Mutations in an antibody Fv modelled against a Pseudomonas HTH crp-type protein

The target is the HTH crp-type domain-containing protein of Pseudomonas sp. FW305-BF6.

Target sequence: METRVLTMLRQLATAYGTETKKGVTITIPFTHQELAYVIGSSRVSVSYVMNDLCEKGIIEKQKGRYTILRSS

Starting Fv, with heavy (H:) and light (L:) chains each numbered sequentially: VH: EVQLVESGGGLVQPKGSLKLSCAASGFTFSDFSMNWVRQAPGKGLEWVARIKRKSVNYATYYADSVKDRFTISRDDSQSMLYLQMNNLKTEDTAMYYCVRERLLSSPASASEQREYWGQGTLVTVSA VL: DIQMTQSTSSLSASLGDRVTISCRASQDVNYILNWYQQKPDGTVKVLIYYAKELASGVPSRFSGSGSGTDYSLTISNLEQEDIATYFCQQRDDYPWTFGGGTKLEIK

Structure prediction before any mutation:
């Protein structure tokens, strides 16, 4: 589940990403429901995975945009 | 036993400065992200600032109302959280709470997986 | 900013009652919503994480529910110690905003 979510986020970053000091910011907004449709999972499961990725420091949400953070 | 003890509150004039401290004990401070939350007299709770833990690079975030006037910082070697408050306004009058976030990475004890709040320190900004 | 609205500012109920406190967000907060209890002496503690995960040490008579923009805290079998003000907070996007609070009193 986490792997599928990360794969989709990396694809969005390739298509719509902008390099920043922190990492790659996905420049379009998207909902967890939209991700769930694409991945074939429930919205609740996607929301928990997205929050877990934020807490692990793999991604960050700010002002409606997600950034895939650079490793430190 | 987890303890968070805020200090440094007091009476200050508008445009003045004040530095709040939060002394932490009973846990490995560097493993935890920390927050300041405030409550104006008779009002609700307002999130002020966040500083992330060491393993996620100490990133900081601020409420728009305090951005560029307040600076959150930490000293992991002394287990201290700080809030430097500059250019104070009367609307900054509040009880300021130190808040420790939960730790979700494994392994973590039940105590480490719980959020803790201090008792607060009062800041009064009055002419 | 995401506004959190608790439409009921004050609520009165009897011991043993079941009460529900509502919280509405101005946009979808994706279950990333906590509930807090503030006792009359000012002491604050977390009750619920992620809309419905009960915090350690919190009695099972507390439960959370909801999705999207609409969330609720339910207290069953109300006890004297439940006299407090209850706040929701979203952590989906910065700033991490609180609702205005609901003060619970027991008749």
């Amino acid at each position: 589940m986490e792997t599928r979510v990360l794969t989709m986020l990396r694809q969005l970053a390739t298509a719509y990403g902008t390099e920043t000091k922190k990492g790659v910011t996905i420049t379009i907004p998207f909902t967890h429901q939209e991700l769930a449709y694409v991945i074939g999972s429930s919205r609740v499961s996607v929301s928990y995975v997205m929050n877990d990725l934020c807490e692990k420091g793999i991604i960050e949400k700010q002002k409606g945009r997600y950034t895939i953070l650079r490793s430190s | 036993e987890v303890q968070l003890v805020e200090s440094g509150g007091g009476l200050v004039q508008p445009k003045g400065s004040l530095k709040l401290s939060c002394a932490a004990s009973g846990f490995t401070f560097s493993d935890f992200s920390m927050n300041w939350v405030r409550q104006a007299p008779g009002k609700g709770l307002e999130w002020v600032a966040r500083i992330k833990r060491k393993s996620v690079n100490y990133a900081t975030y601020y409420a728009d109302s305090v951005k560029d006037r307040f600076t959150i910082s930490r000293d992991d070697s002394q287990s201290m959280l700080y809030l430097q408050m500059n250019n104070l306004k009367t609307e900054d009058t509040a009880m300021y709470y130190c808040v420790r976030e939960r730790l979700l990475s494994s392994p973590a004890s039940a105590s480490e997986q719980r959020e803790y709040w201090g008792q607060g320190t009062l800041v009064t900004v009055s002419a | 900013d995401i506004q959190m609205t608790q439409s009921t500012s004050s609520l009165s109920a009897s011991l043993g009652d079941r009460v529900t406190i509502s919280c509405r967000a101005s946009q979808d907060v994706n279950y990333i919503l906590n509930w807090y209890q503030q006792k009359p002496d000012g002491t604050v503690k977390v009750l619920i994480y992620y809309a419905k995960e009960l915090a350690s040490g919190v009695p099972s008579r507390f439960s959370g529910s909801g999705s999207g923009t609409d969330y609720s805290l339910t207290i069953s079998n109300l006890e004297q110690e439940d006299i407090a003000t209850y706040f929701c907070q979203q952590r989906d996007d910065y700033p991490w905003t609180f609702g205005g609070g609901t003060k619970l009193e027991i008749k």

All structures and outcomes come from computational prediction, without laboratory measurement.

The binder with L:N30H/L:D93E is predicted to underperform the parent, here the starting design. In the parent, L:Asn30 of CDR-L1 packs and hydrogen-bonds with target His32, while L:Asp93 of CDR-L3 lies against target Lys61 and Lys63 and bonds to the backbone of Lys63 and Gly64. The variant cannot be placed reliably, so the responsibility of each larger side chain is unresolved.

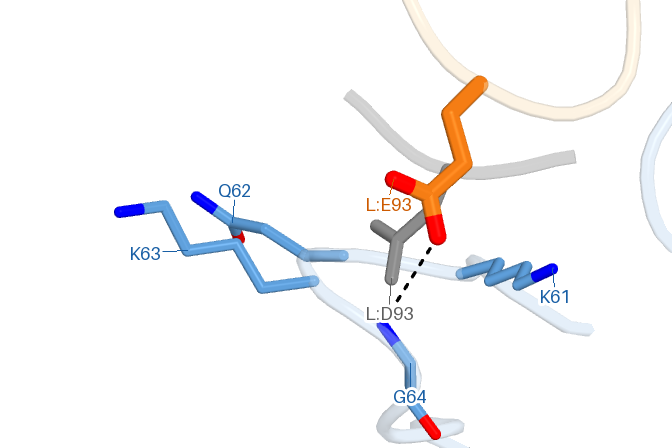
L:D93E beside target Lys61, Gln62, Lys63 and Gly64, with the old side chain gray, the new one orange and the target blue. These views use one predicted model apiece and draw its polar contacts as dashes; the description keeps to bonds found in a majority of the models.

Against the target, the L:N30D variant is predicted to perform far worse than the parent, and its pose is uncertain. Aspartate keeps the shape of asparagine but adds a charge and cannot donate a hydrogen bond, which suggests that the site by target His32 prefers a neutral amide.

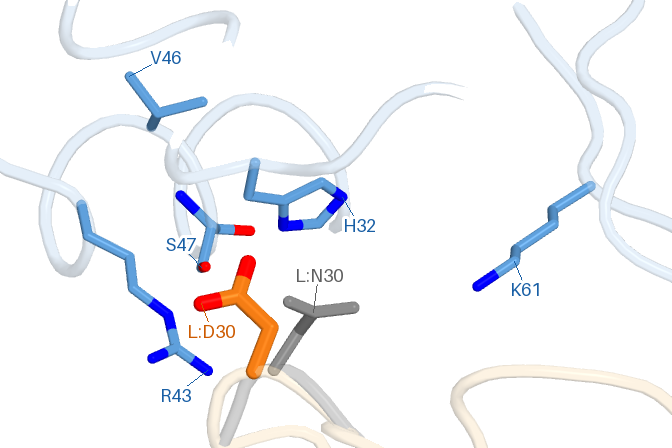
L:N30D, laid onto the parent's pose, near target His32, Arg43 and Ser47.

The modelled complex with the L:Y50T/L:K52R variant holds together more tightly than the parent's. In CDR-L2, L:Tyr50 lay against Tyr48 and Asn51 of a target helix and hydrogen-bonded to Asn51. The smaller L:Thr50 gives up Asn51, but still rests on Tyr48 and bonds to it through its backbone. L:Arg52 brushes target Val44 and Tyr48, where lysine made no lasting contact, and H:Leu104 now meets target Glu55. The pair is carried forward.

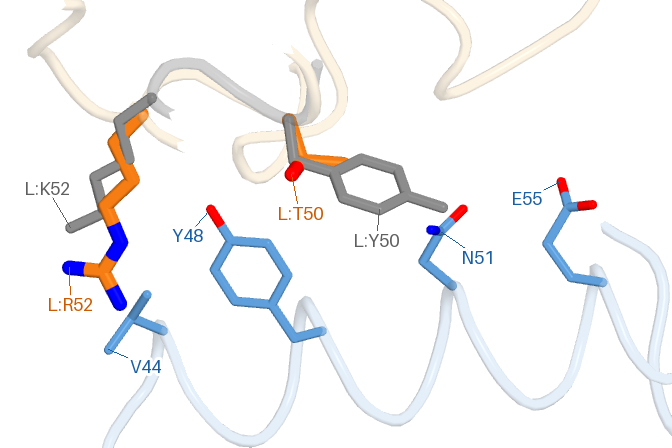
L:Y50T/L:K52R with target Val44, Tyr48, Asn51 and Glu55.

If we introduce L:Y31S, the prediction is much looser binding. The ring of L:Tyr31 in CDR-L1 covers target Val44, Ser47 and Tyr48. Serine is probably too small to fill this patch of helix, and no dependable pose emerges.

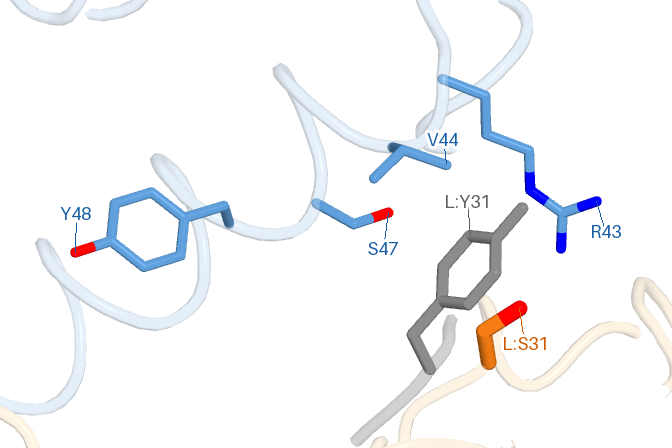
L:Y31S facing target Arg43, Val44, Ser47 and Tyr48.

L:T50V yields a binder expected to grip the target about as firmly as the parent, which is retained. Valine has the branched shape of threonine and keeps both the packing and the backbone hydrogen bond with target Tyr48, so the hydroxyl appears dispensable.

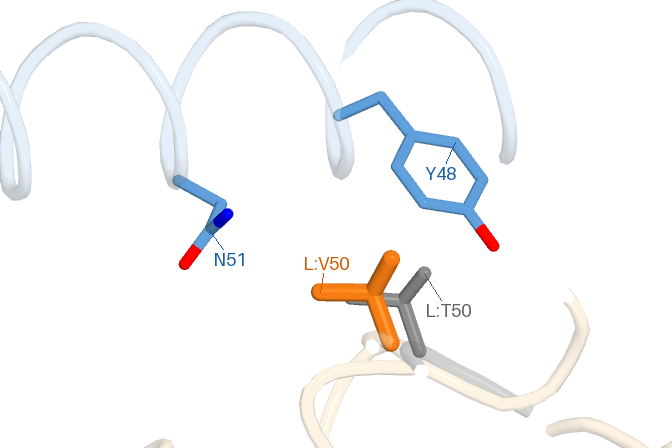
L:T50V near target Tyr48 and Asn51.

The binder with H:K52A is predicted to fall far short of the parent. H:Lys52 of CDR-H2 forms a salt bridge with Glu60 on a target strand. Alanine removes both the charge and most of the side chain, and without a reliable pose the two losses cannot be told apart.

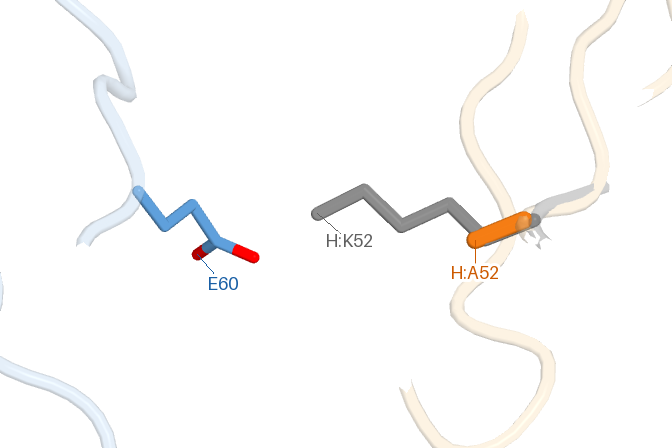
H:K52A opposite target Glu60.

The L:R52K variant is computed to perform far worse than the parent, with no settled pose. L:Arg52 only grazes target Val44 and Tyr48, so its contacts hardly explain so large an effect. Since lysine keeps the charge, the broad guanidinium group may be what counts. This reversion leaves L:Y50T as the sole mutation, indicating that its earlier success depended on the arginine.

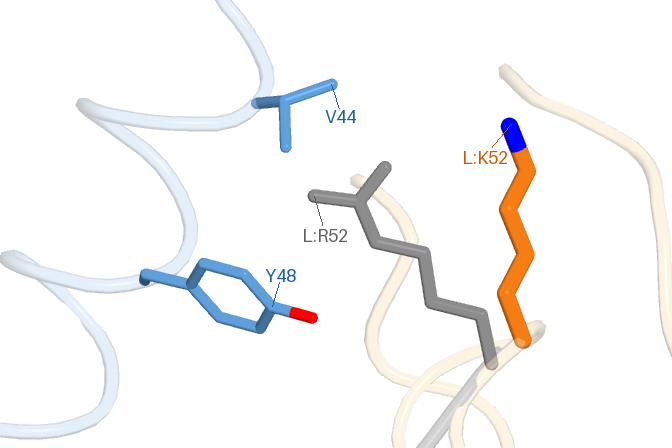
L:R52K beside target Val44 and Tyr48.

The complex with the L:Y31L variant is predicted to be much weaker than the parent's, and its geometry is uncertain. Leucine is hydrophobic but lacks the flat ring and hydroxyl of tyrosine, so nonpolar bulk alone seems insufficient over target Val44, Ser47 and Tyr48.

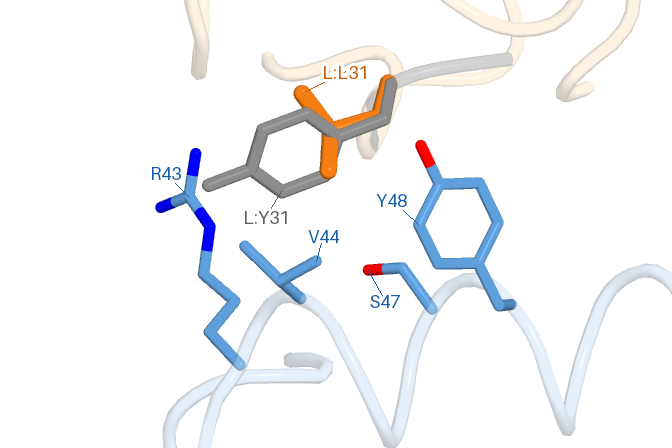
L:Y31L facing target Arg43, Val44, Ser47 and Tyr48.

With L:Y94K, we expect looser binding. L:Tyr94 of CDR-L3 makes only glancing contact with target Lys61, whereas the lysine hydrogen-bonds to that residue's backbone, and both H:Asp64 and L:Asp1 gain salt bridges to target Lys63. These additions do not explain the decline, which may reflect a role for the ring in shaping the loop.

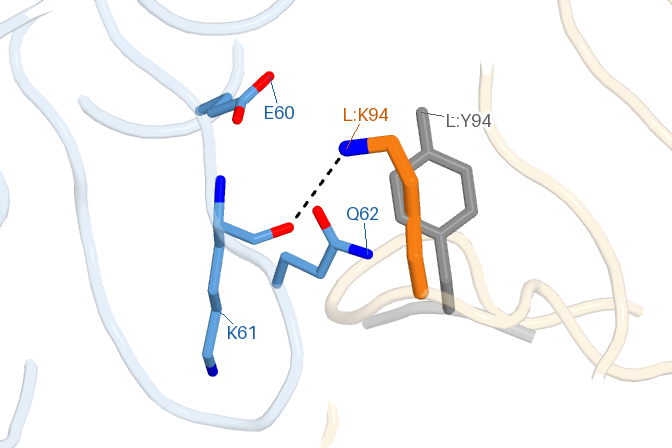
L:Y94K near target Glu60, Lys61 and Gln62.

H:E101T yields a binder predicted to grip more firmly than the parent. H:Glu101 of CDR-H3 sat close to the like-charged target Glu55, while threonine makes no persistent target contact. Relief of repulsion is the likely benefit, and it comes despite the loss of the bridge from H:Lys52 to target Glu60 and of L:Asp92 packing on target Lys61. This variant becomes the parent.

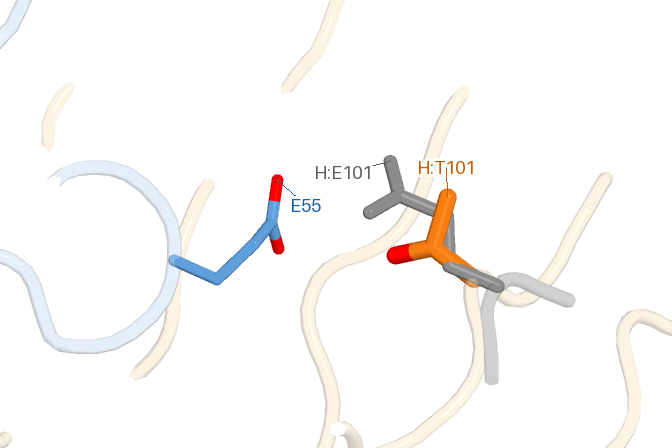
H:E101T near target Glu55.

The binder with H:K52M is predicted to outbind the parent by a wide margin. H:Lys52, now without its salt bridge, only skimmed target Cys54, and methionine lightly touches Cys54, Glu55 and Gly57. Elsewhere, H:Asn57 gains a hydrogen bond to the backbone of target Arg70, the H:Thr60 backbone one to target Lys22, and L:Arg52 one to target Tyr48. Methionine plausibly keeps the length that alanine lacked while shedding a charge that had lost its partner. The mutation is kept.

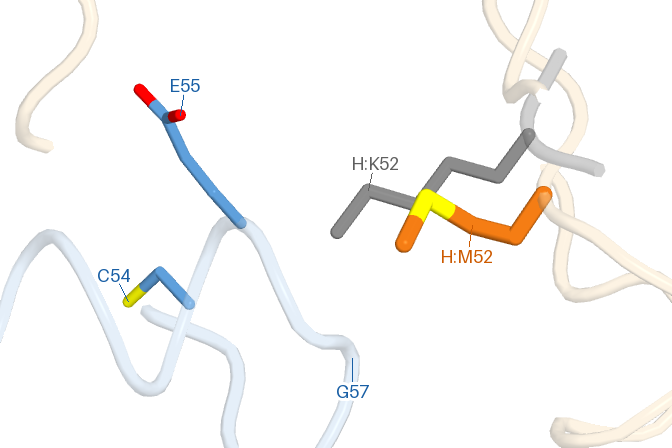
H:K52M with target Cys54, Glu55 and Gly57.

Against the target, the L:Y31S/L:I32L variant is predicted to perform far worse than the parent. L:Tyr31 spanned target Arg43, Val44, Ser47 and Tyr48, and serine holds none of them. L:Leu32 rests on target Asn51 as isoleucine did. L:Asp93 gains packing on target Gln62, but L:Thr50 and L:Arg52 both lose their hold on target Tyr48. The serine, already costly alone, is the likelier cause.

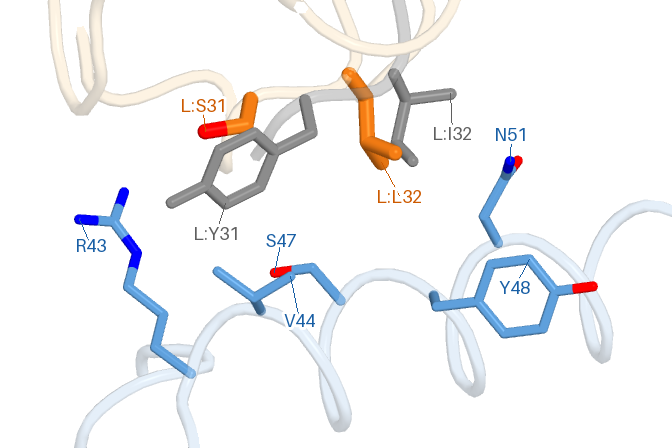
L:Y31S/L:I32L along target Arg43, Val44, Ser47, Tyr48 and Asn51.

The modelled complex with the H:V56A variant is tighter than the parent's. H:Val56 of CDR-H2 pressed on target Gly57, while alanine just brushes Lys56 and Gly57. Hydrogen bonds from H:Arg53 to target Lys56 and from H:Lys54 and H:Ser55 to target Ser72 disappear, but H:Met52 now packs against target Glu55 and H:Leu104 against target Asn51. The smaller side chain may let the heavy chain settle onto the helix. The variant is carried forward.

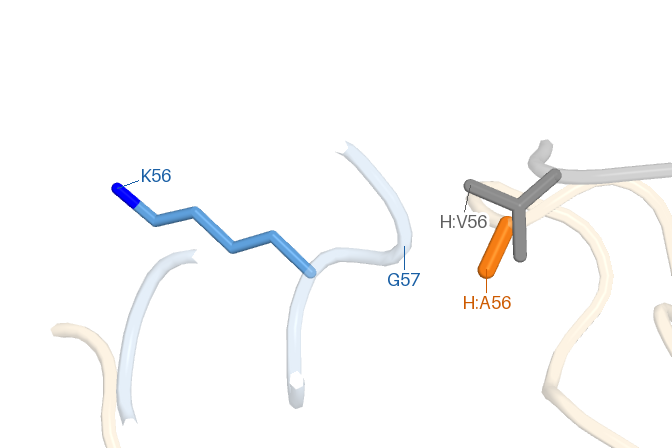
H:V56A by target Lys56 and Gly57, with the old binder laid onto the new pose.

If we introduce L:N30H alone, the predicted result is looser binding. L:Asn30 now packs on target His32 and hydrogen-bonds to target Arg43. Histidine keeps the packing but loses the bond, and a new one from L:Tyr31 to Arg43 apparently does not compensate.

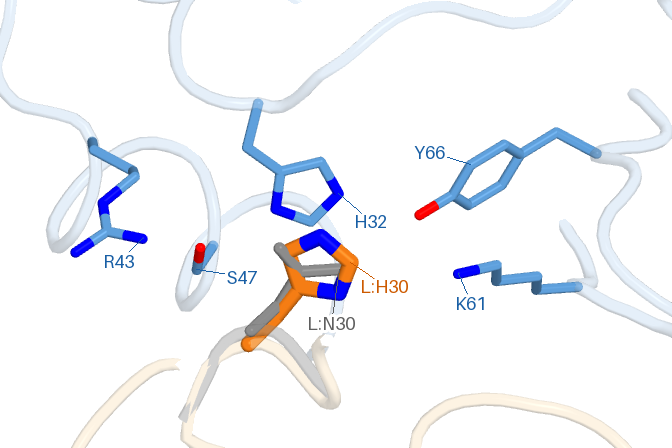
L:N30H among target His32, Arg43, Ser47, Lys61 and Tyr66.

L:T50N yields a binder expected to hold the target about as firmly as the parent. Asparagine packs on target Tyr48 as threonine does and adds a backbone hydrogen bond to it, while L:Tyr31 also gains contact with that ring. The position seems tolerant of compact side chains, polar or not, and threonine stays.

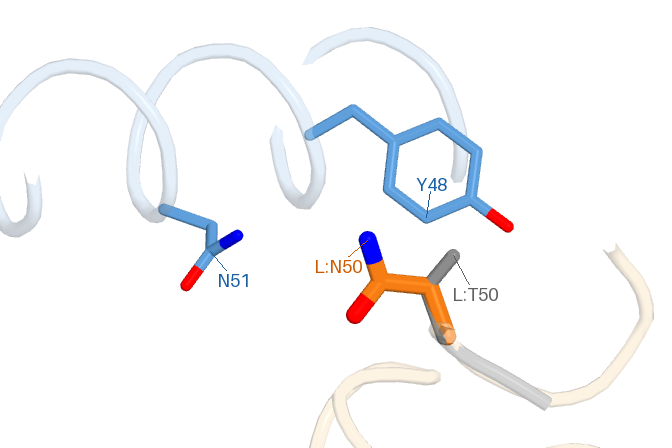
L:T50N near target Tyr48 and Asn51.

The binder with L:N30T is predicted to underperform the parent severely. Threonine still lies against target His32 and bonds to target Ser47 through its backbone, but the hydrogen bond to target Arg43 is gone. L:Asp92 and L:Asp93 gain packing on target Lys61 and Gln62, respectively, to no avail. The combined reach and bonding pattern of asparagine appear hard to replace.

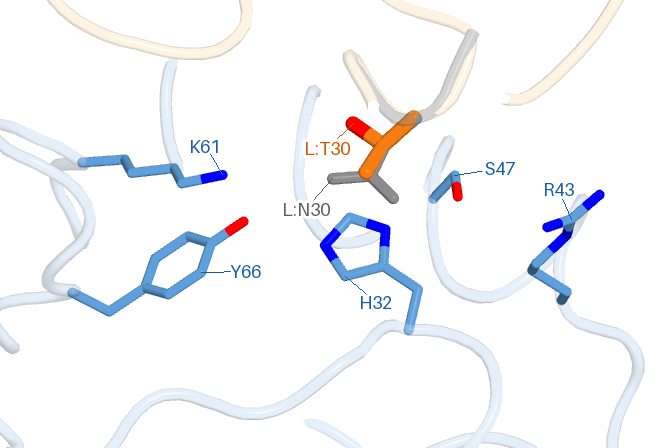
L:N30T among target His32, Arg43, Ser47, Lys61 and Tyr66.

The L:Y94E variant is computed to perform far worse than the parent. L:Tyr94 now pairs its backbone with those of target Lys61 and Lys63 and packs on Gln62. Glutamate keeps the Lys61 bond and the packing, and adds a bond to Gln62, but loses the one to Lys63. L:Asp93 also loses its bond to the Gln62 backbone, and H:Met52 its packing on target Glu55. Since both charges fare poorly here, the aromatic ring is probably what matters.

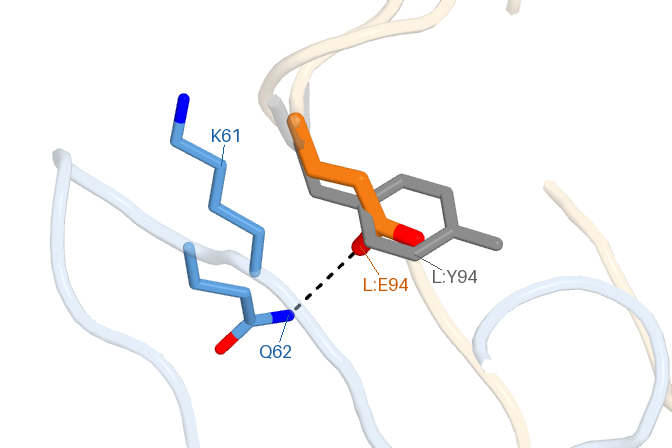
L:Y94E beside target Lys61 and Gln62.

The complex with the H:S105H/L:Y94K variant is predicted to be less tight than the parent's. In CDR-H3, H:Ser105 hydrogen-bonded to target Asp52, and histidine rests on target Lys56 instead. L:Lys94 preserves the tyrosine's contacts. The H:Thr60 backbone gains a bond to target Lys22, but packing is lost between H:Met52 and target Glu55 and between H:Leu104 and target Asn51. Because L:Y94K was unfavorable alone, the effect of the histidine remains unclear.

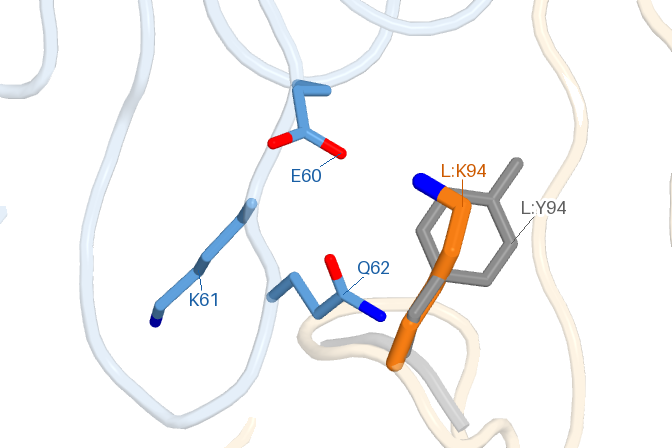
L:Y94K near target Glu60, Lys61 and Gln62.

The best design overall carries L:Y50T/L:K52R/H:E101T/H:K52M/H:V56A. It is predicted to bind far better than the starting Fv, with a confidently modelled interface.

Final sequence: VH: EVQLVESGGGLVQPKGSLKLSCAASGFTFSDFSMNWVRQAPGKGLEWVARIMRKSANYATYYADSVKDRFTISRDDSQSMLYLQMNNLKTEDTAMYYCVRTRLLSSPASASEQREYWGQGTLVTVSA VL: DIQMTQSTSSLSASLGDRVTISCRASQDVNYILNWYQQKPDGTVKVLIYTARELASGVPSRFSGSGSGTDYSLTISNLEQEDIATYFCQQRDDYPWTFGGGTKLEIK

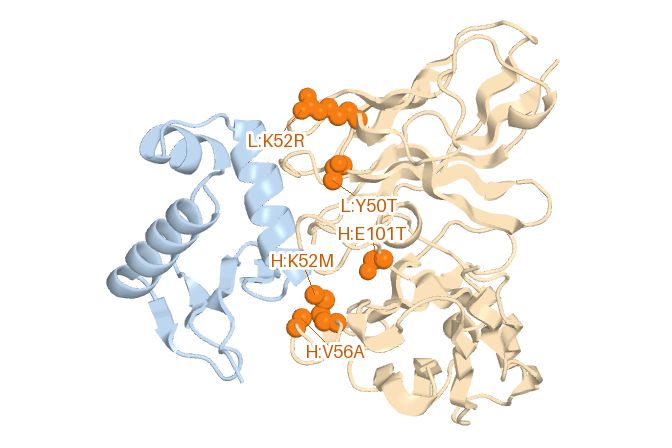
The whole final complex, with the target pale blue, the binder pale orange and the side chains that differ from the start as orange spheres.

Along the target helix bearing Arg43, Val44 and Tyr48, the predictions favor tyrosine at L:31, asparagine at L:30 between His32 and Arg43, and a compact residue at L:50 accompanied by arginine at L:52. Near target Glu55 and Gly57, they favor a long, uncharged methionine at H:52, a small residue at H:56 and a neutral one at H:101, with H:Leu104 packing on target Asn51 and Glu55.

On the target segment from Glu60 to Gly64, the predictions favor keeping tyrosine at L:94, whose backbone bonds to the target alongside L:Asp93. The model also places H:Tyr61 on Glu60 and pairs target Arg43 with L:Asp28, Lys61 with L:Asp92, and Lys63 with H:Asp64 and L:Asp1, although these residues were never varied. The predictions disfavor an acid at H:101 near target Glu55, alanine at H:52, lysine at L:52 alongside L:Thr50, either charge at L:94, and every tested replacement of L:Asn30 or L:Tyr31.